The target is the conjugal transfer protein TraO from Pseudoduganella aquatica.

Target sequence: MKQRILVMNGQRLVQSEYDNEWVTTKVGKAGQIPPGIYNISGAVAASKDKTYDGVVLHTDHEHVYQQVGQTCVRHSSHDFPKSPSVGANIAVRYDADRAFASEAAIKQSKGVKR

Starting minibinder: SIIKEILSKMDDPEAVITILEEHFDEVVKAMPPELLSKILDLGEKHPGDKEIKERLEKFLNRFGKKTGVNIFFNQ

Predicted starting complex, target first:
Amino acid sequence: MKQRILVMNGQRLVQSEYDNEWVTTKVGKAGQIPPGIYNISGAVAASKDKTYDGVVLHTDHEHVYQQVGQTCVRHSSHDFPKSPSVGANIAVRYDADRAFASEAAIKQSKGVKR
Amino acid sequence: SIIKEILSKMDDPEAVITILEEHFDEVVKAMPPELLSKILDLGEKHPGDKEIKERLEKFLNRFGKKTGVNIFFNQ
Repeated sequence: MKQRILVMNGQRLVQSEYDNEWVTTKVGKAGQIPPGIYNISGAVAASKDKTYDGVVLHTDHEHVYQQVGQTCVRHSSHDFPKSPSVGANIAVRYDADRAFASEAAIKQSKGVKR
Repeated sequence: SIIKEILSKMDDPEAVITILEEHFDEVVKAMPPELLSKILDLGEKHPGDKEIKERLEKFLNRFGKKTGVNIFFNQ
């Protein structure tokens, strides 16, 4: 199943492809996600010996999807003691296979919000 | 409205693309996210028609430059 996140006009559309039709399954606020179209089906599994800085595009019961530069990184939702907020700009690090998210002043400049 | 006209013609990709090309500024000002989603889908539904695909890509690139919407991950 292919998924993408479409962000435009302050809205975040979660979309899935069924039988060559893209269907919007959820509509939410963009938060800090820049306007764009984010294909998350090709997300790269996080390496637990790295730190990842970027905005949370989407979460479900299995994964947290984070945009890190030009790459979508997927983390296991089960690794987080507390699920990160969708639309938040976060730094994720791992310690003993547990994921820790911290927001606030990261290196990445904030864009203009819509 | 032009948005309603485009939506009514989605079964005819040539008609949709012509409107997008001929009425670009009006379309861009009025574009809802749902229509952008349908325009993205139009190219995927006609993969063997290279002209349709090329014209849609040209529109999307022009749209992205005008609006700041990043279409990097739409392949």

Every structure and outcome here is computed, and none has been checked by experiment.

Q: What does F72Y/F73R do in the binder's C-terminal loop?

A: The design is predicted to bind better. F73 lay against target I37, Y38 and Q70. R73 still touches Y38, but also hydrogen bonds to it and to the backbone of P35, and pairs backbone to backbone with I37 and N39. Y72 grazes target I37, where F72 had no lasting contact. The new hydrogen bonds plausibly anchor the tail along the target strand, though the replacements are not tested separately. Both are kept.

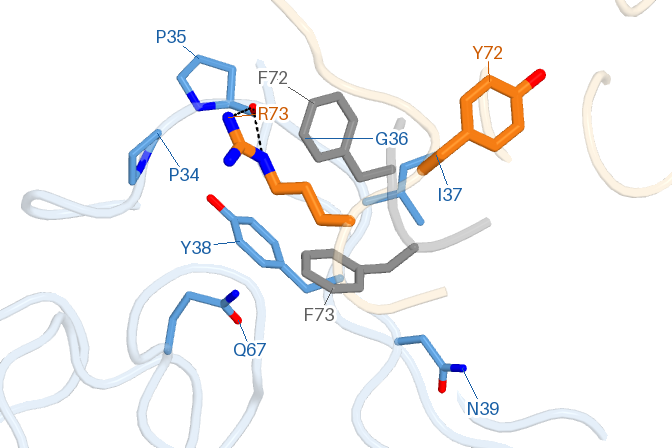
F73R and F72Y beside target P35, I37, Y38 and N39, with old side chains gray, new ones orange and target residues blue. Only one of the repeated predictions is pictured each time, with dashes for its possible hydrogen bonds; the text goes by what most predictions agree on, which may be fewer bonds.

Q: How does F63L/I71L, in helix 4 and the tail, fare?

A: Predicted binding is stronger. L63 rests on target M8, as F63 did, while L71 keeps the contact with target I37 and adds a backbone hydrogen bond to it. Elsewhere, the backbones of binder V28 and K29 reach target N9, and binder P33 meets L6. These gains apparently outweigh losses that include the salt bridge from binder D41 to target R4. The pair joins the best design so far.

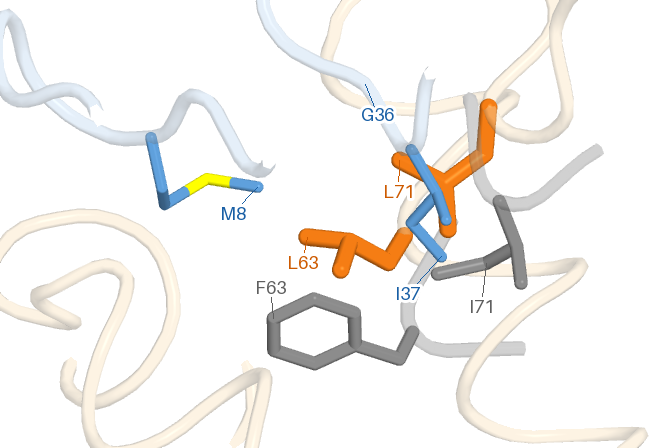
I71L and F63L with target M8, G36 and I37.

Q: What about Y72R/Q75A, both in the tail?

A: Computed binding goes down sharply. Y72, by now settled against target I37, becomes an arginine that only brushes it. Position 75 skims target N39 either way. A charged, flexible chain may cover isoleucine less well than a ring. Neither replacement is kept.

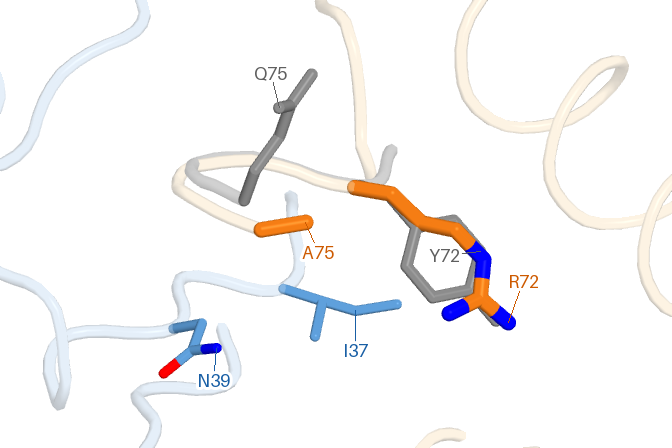
Q75A and Y72R near target I37 and N39.

Q: What happens with E34K/L36E in helix 3?

A: The predicted effect is strongly negative, with no reliable placement of the binder. E34 touched target L13, and L36 sat at the edge of target M8 and I37. A carboxylate could be costly beside those nonpolar residues, though the charge reversal at 34 may also matter. The pair is dropped.

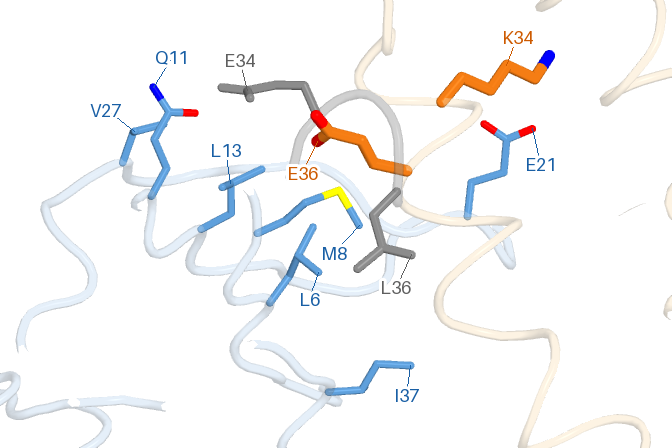
L36E and E34K with target M8, L13 and I37.

Q: Where does L40F/L71I, in helix 3 and the tail, lead?

A: This design is predicted to bind much worse and is set aside. L40 spanned target L6 and I37, whereas F40 meets only I37. Restoring I71 comes with the loss of its backbone bond to I37. The binder shifts, regaining the salt bridge to target R4 but losing contacts from its K29, P33 and L63, so that bridge appears unable to compensate.

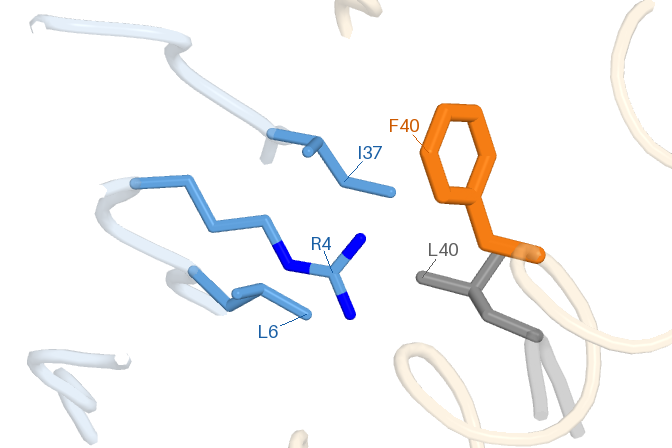
L40F beside target R4, L6 and I37.

Q: What comes of P33L/N74H, in helix 3 and the tail?

A: It is expected to reduce affinity greatly, and the docking becomes uncertain. P33 nestled among target L6, M8, Q11 and L13, while N74 hydrogen bonded to target Q67 and the backbone of N39. Both ends of the interface change at once, so either could be responsible. Neither replacement stays.

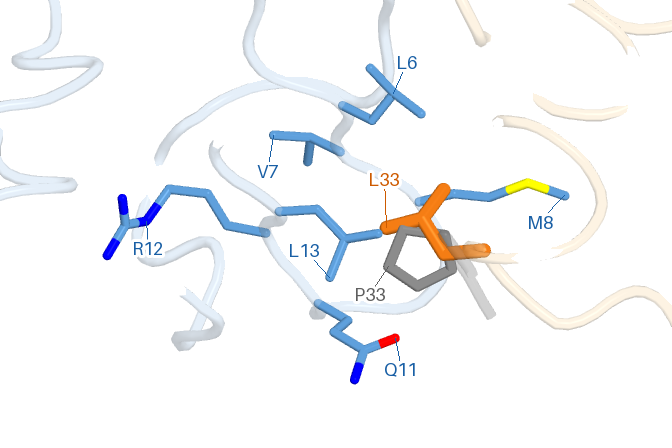
P33L among target L6, M8, Q11 and L13.

Q: How about M31L/S37N, just before and within helix 3?

A: Predicted binding is far weaker, with no dependable pose. M31 lay on target M8 and bonded through its backbone to N9, and S37 hydrogen bonded to target Q15. Although the chemistry changes little, branched leucine or larger asparagine may fit poorly here. Both are discarded.

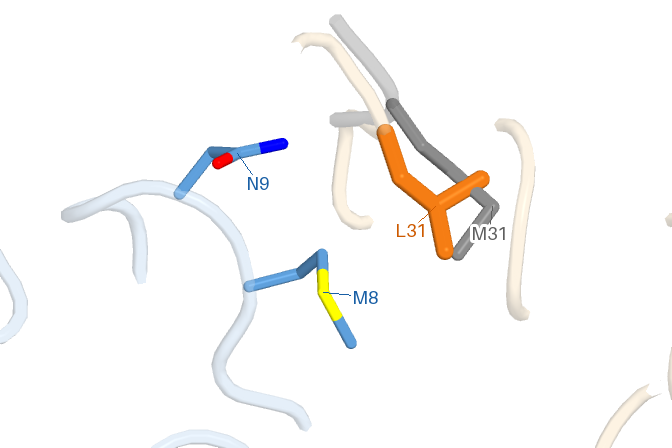
M31L, overlaid on the earlier pose, with target M8 and N9.

Q: What does K29Y/L40E, in helices 2 and 3, bring?

A: Computed binding falls steeply, and no clear arrangement emerges. K29 reached target N9 through its backbone, which tyrosine could in principle also do. The likelier problem is putting a charge where L40 covered the hydrophobic target residues L6 and I37. The pair is not adopted.

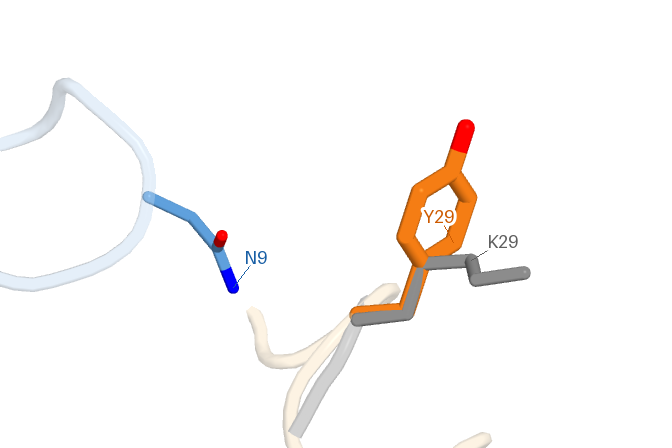
K29Y, overlaid on the earlier pose, near target N9.

Q: And S37M/R73I, in helix 3 and the tail?

A: The design is predicted to bind far worse and cannot be placed with confidence. Methionine lacks the hydroxyl that S37 offered target Q15. R73 paired with the backbone of target I37 and N39 and leaned on Y38, an arrangement that short, branched isoleucine may not support. Both are left behind.

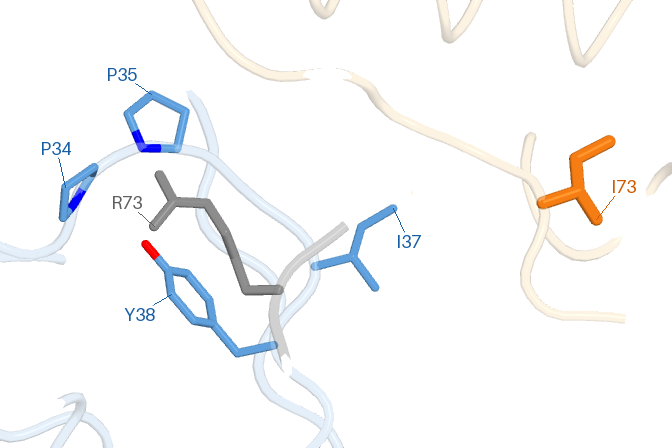
R73I, overlaid on the earlier pose, with target P35, I37 and Y38.

Q: What is the effect of L36M/Y72W, in helix 3 and the tail?

A: The predicted effect is markedly negative. M36 remains peripheral, skimming target L6 as well as M8 and I37, and W72 rests on I37 as tyrosine did. Yet binder K29, P33 and L71 lose contacts with target N9, L6 and I37, respectively. The local contacts do not explain why. The best design so far stands.

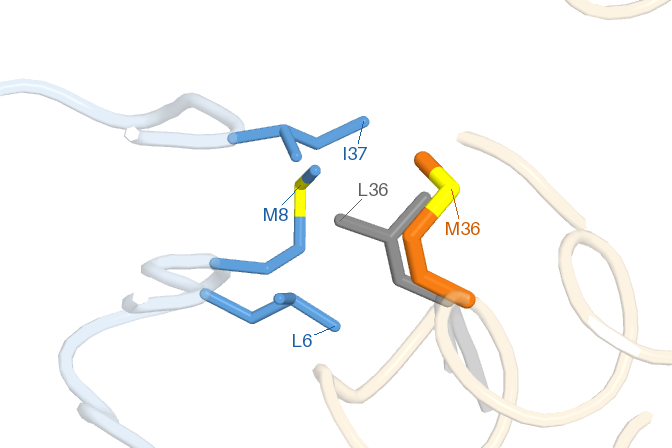
L36M near target L6, M8 and I37.

Q: How does E34S/N74H, in helix 3 and the tail, turn out?

A: Predicted binding is much weaker. S34 hardly reaches target L13, which E34 touched, and H74 holds none of asparagine's contacts with target N39, Q67 and C72. The binder shifts, and its L71 and R73 lose backbone bonds to target I37 and N39. This suggests that N74 helps hold the tail in register. Neither replacement is retained.

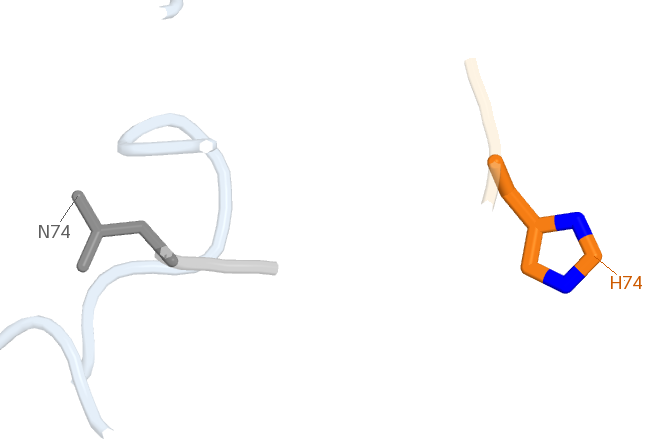
N74H, with the old binder overlaid on the new pose and no target residue close enough to draw.

Q: What follows from P33K/Y72H, again in helix 3 and the tail?

A: It is expected to reduce affinity severely, leaving the pose unresolved. Long, charged lysine replaces a compact proline seated against target L6, M8 and L13. Histidine also offers target I37 a smaller, more polar ring than tyrosine. Either could hurt, and both are dropped.

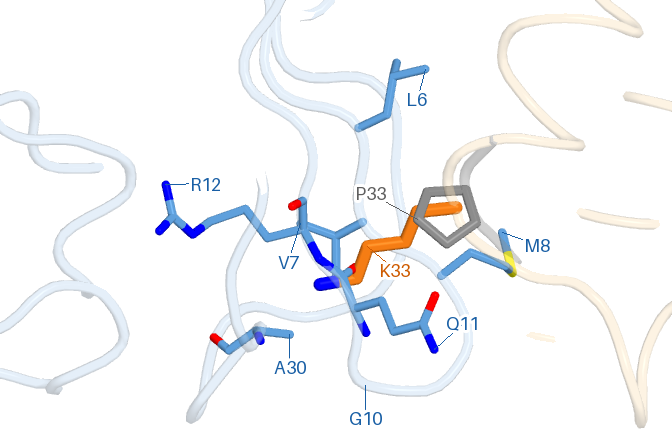
P33K, overlaid on the earlier pose, with target L6, M8 and Q11.

Q: What about P32A/R73F, in the loop before helix 3 and the tail?

A: Computed binding goes down a long way, with no trustworthy pose. P32 only grazed target M8 and Q11, but may stiffen its loop. Position 73 returns to phenylalanine, which in the starting design lacked arginine's backbone pairing with target I37 and N39. The pair is not kept.

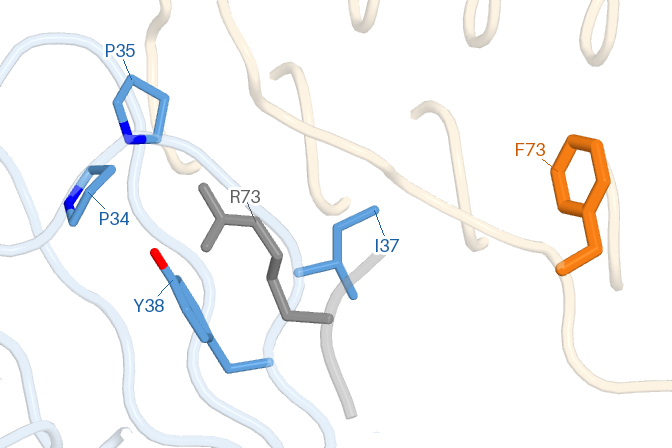
R73F, overlaid on the earlier pose, beside target P35, I37 and Y38.

Q: How does S37Y/L71E, in helix 3 and the tail, perform?

A: The predicted effect is heavily negative, and the binder finds no convincing position. Tyrosine may be too bulky where serine bonded to target Q15, while glutamate puts a charge where L71 lay against target I37. Both are set aside.

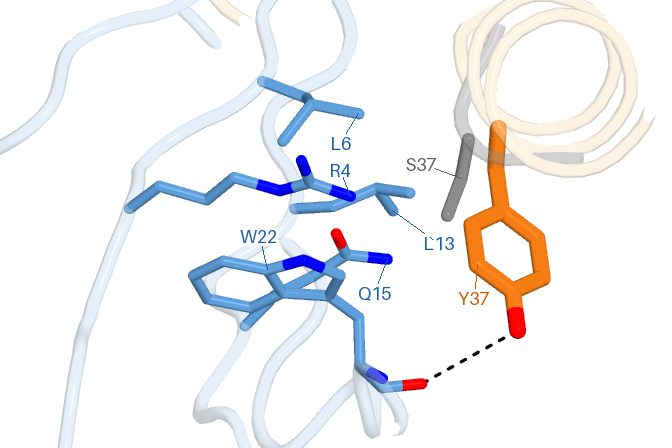
S37Y among target R4, L13, Q15 and W22.

Q: What happens with K29I/L40I in helices 2 and 3?

A: This design is predicted to bind much worse, and its placement is uncertain. K29 bonded through its backbone to target N9, and L40 covered target L6 and I37. Isoleucine keeps position 40 hydrophobic, so shape may matter there, or its branching near the backbone may disturb either helix. Neither replacement goes forward.

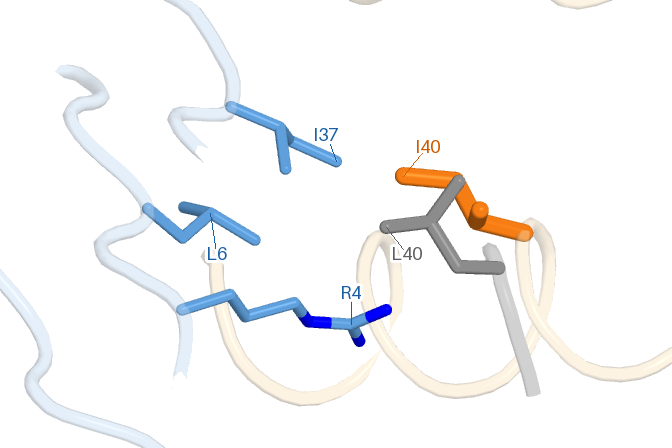
L40I with target R4, L6 and I37.

Q: What does V28T/P47K do, in helix 2 and the loop after helix 3?

A: It is expected to enhance affinity. Neither T28 nor K47 contacts the target steadily, so the benefit is probably indirect. Target N9 now bonds to the backbone of binder A30 instead of V28, K29 and M31. Binder D41 regains its salt bridge to target R4, and the backbone of binder R73 reaches target Q67, although binder L71 keeps only its backbone bond to I37. Both replacements are carried forward.

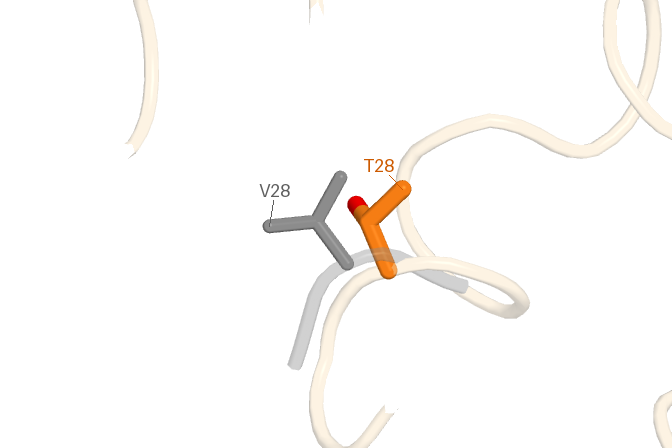
V28T, with no target residue close enough to draw.

Q: How about L71V/R73K in the tail?

A: Predicted binding is far weaker. V71 loses the backbone bond to target I37. R73 lay along target P34, I37 and Y38 and hydrogen bonded to P35, I37 and Q67, whereas K73 makes just a backbone bond to N39. The binder shifts and loses the salt bridge to target R4. Positive charge alone seems insufficient at 73, though valine may share the blame. Both are discarded.

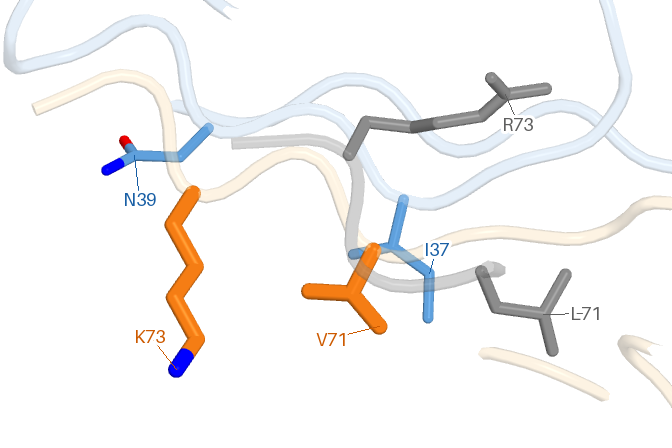
R73K and L71V, with the old binder overlaid on the new pose, near target I37 and N39.

Q: What comes of A30R/L71Y, in the loop after helix 2 and the tail?

A: Computed binding drops substantially. R30 loses alanine's backbone bond to target N9. Y71 spreads over target M8, G36 and I37, but its backbone bond to I37 disappears, as do binder R73's bonds to target P35 and I37. The ring may gain surface contact at the expense of strand pairing. The pair is not adopted.

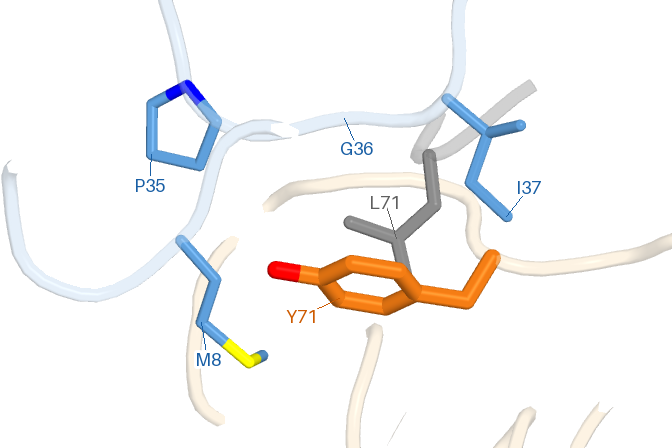
L71Y with target M8, G36 and I37.

Q: Where does P33F/R73K, in helix 3 and the tail, lead?

A: The design is predicted to bind far worse. F33 adds target L6 and V7 to proline's contacts with M8, Q11 and L13, but the binder shifts, and its A30, M31 and E34 lose hold of target N9, M8 and L13. K73 merely brushes target N39. The ring may crowd its neighbours while lysine loosens the tail. Neither is kept.

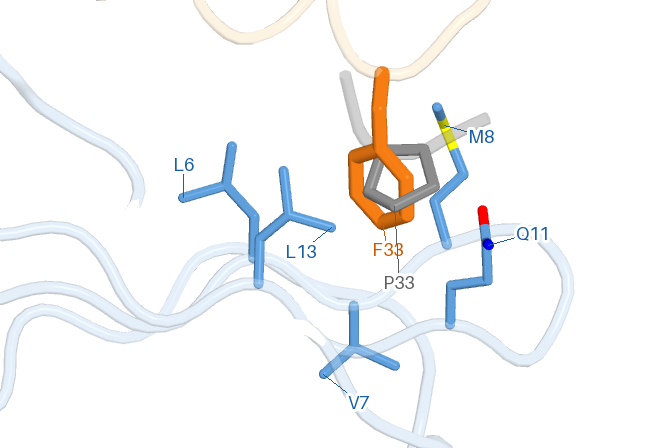
P33F among target L6, V7, M8, Q11 and L13.

The overall best design comes from the V28T/P47K step and carries V28T/P47K/F63L/I71L/F72Y/F73R. It is predicted to bind far better than the start, with a confidently modelled interface.

Final sequence: SIIKEILSKMDDPEAVITILEEHFDEVTKAMPPELLSKILDLGEKHKGDKEIKERLEKFLNRLGKKTGVNLYRNQ

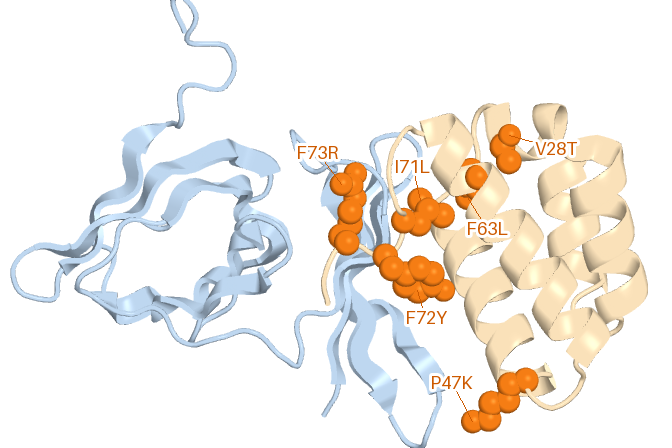
The final complex, with the target pale blue, the binder pale orange and side chains that differ from the start as orange spheres.

What does TraO want from a binder? The predictions favor a tail that pairs with the target backbone around I37 and N39: leucine at 71, tyrosine at 72 against I37, arginine at 73 along P34 to Y38, and asparagine at 74 bonding to N39 and Q67. They also favor snug nonpolar cover for target L6, M8, L13 and I37, shared among binder M31, P33, L40 and L63. Around this, binder A30's backbone meets target N9, small polar S37 meets Q15, and acidic D41 meets R4.

The predictions argue against charge at binder positions 33, 36, 40 and 71, larger side chains at 33 and 37, and extra bulk that costs the tail its backbone bonds. Even conservative swaps such as L40I and R73K appear only in weaker-predicted designs. Since every step changes two residues, these preferences remain inferences.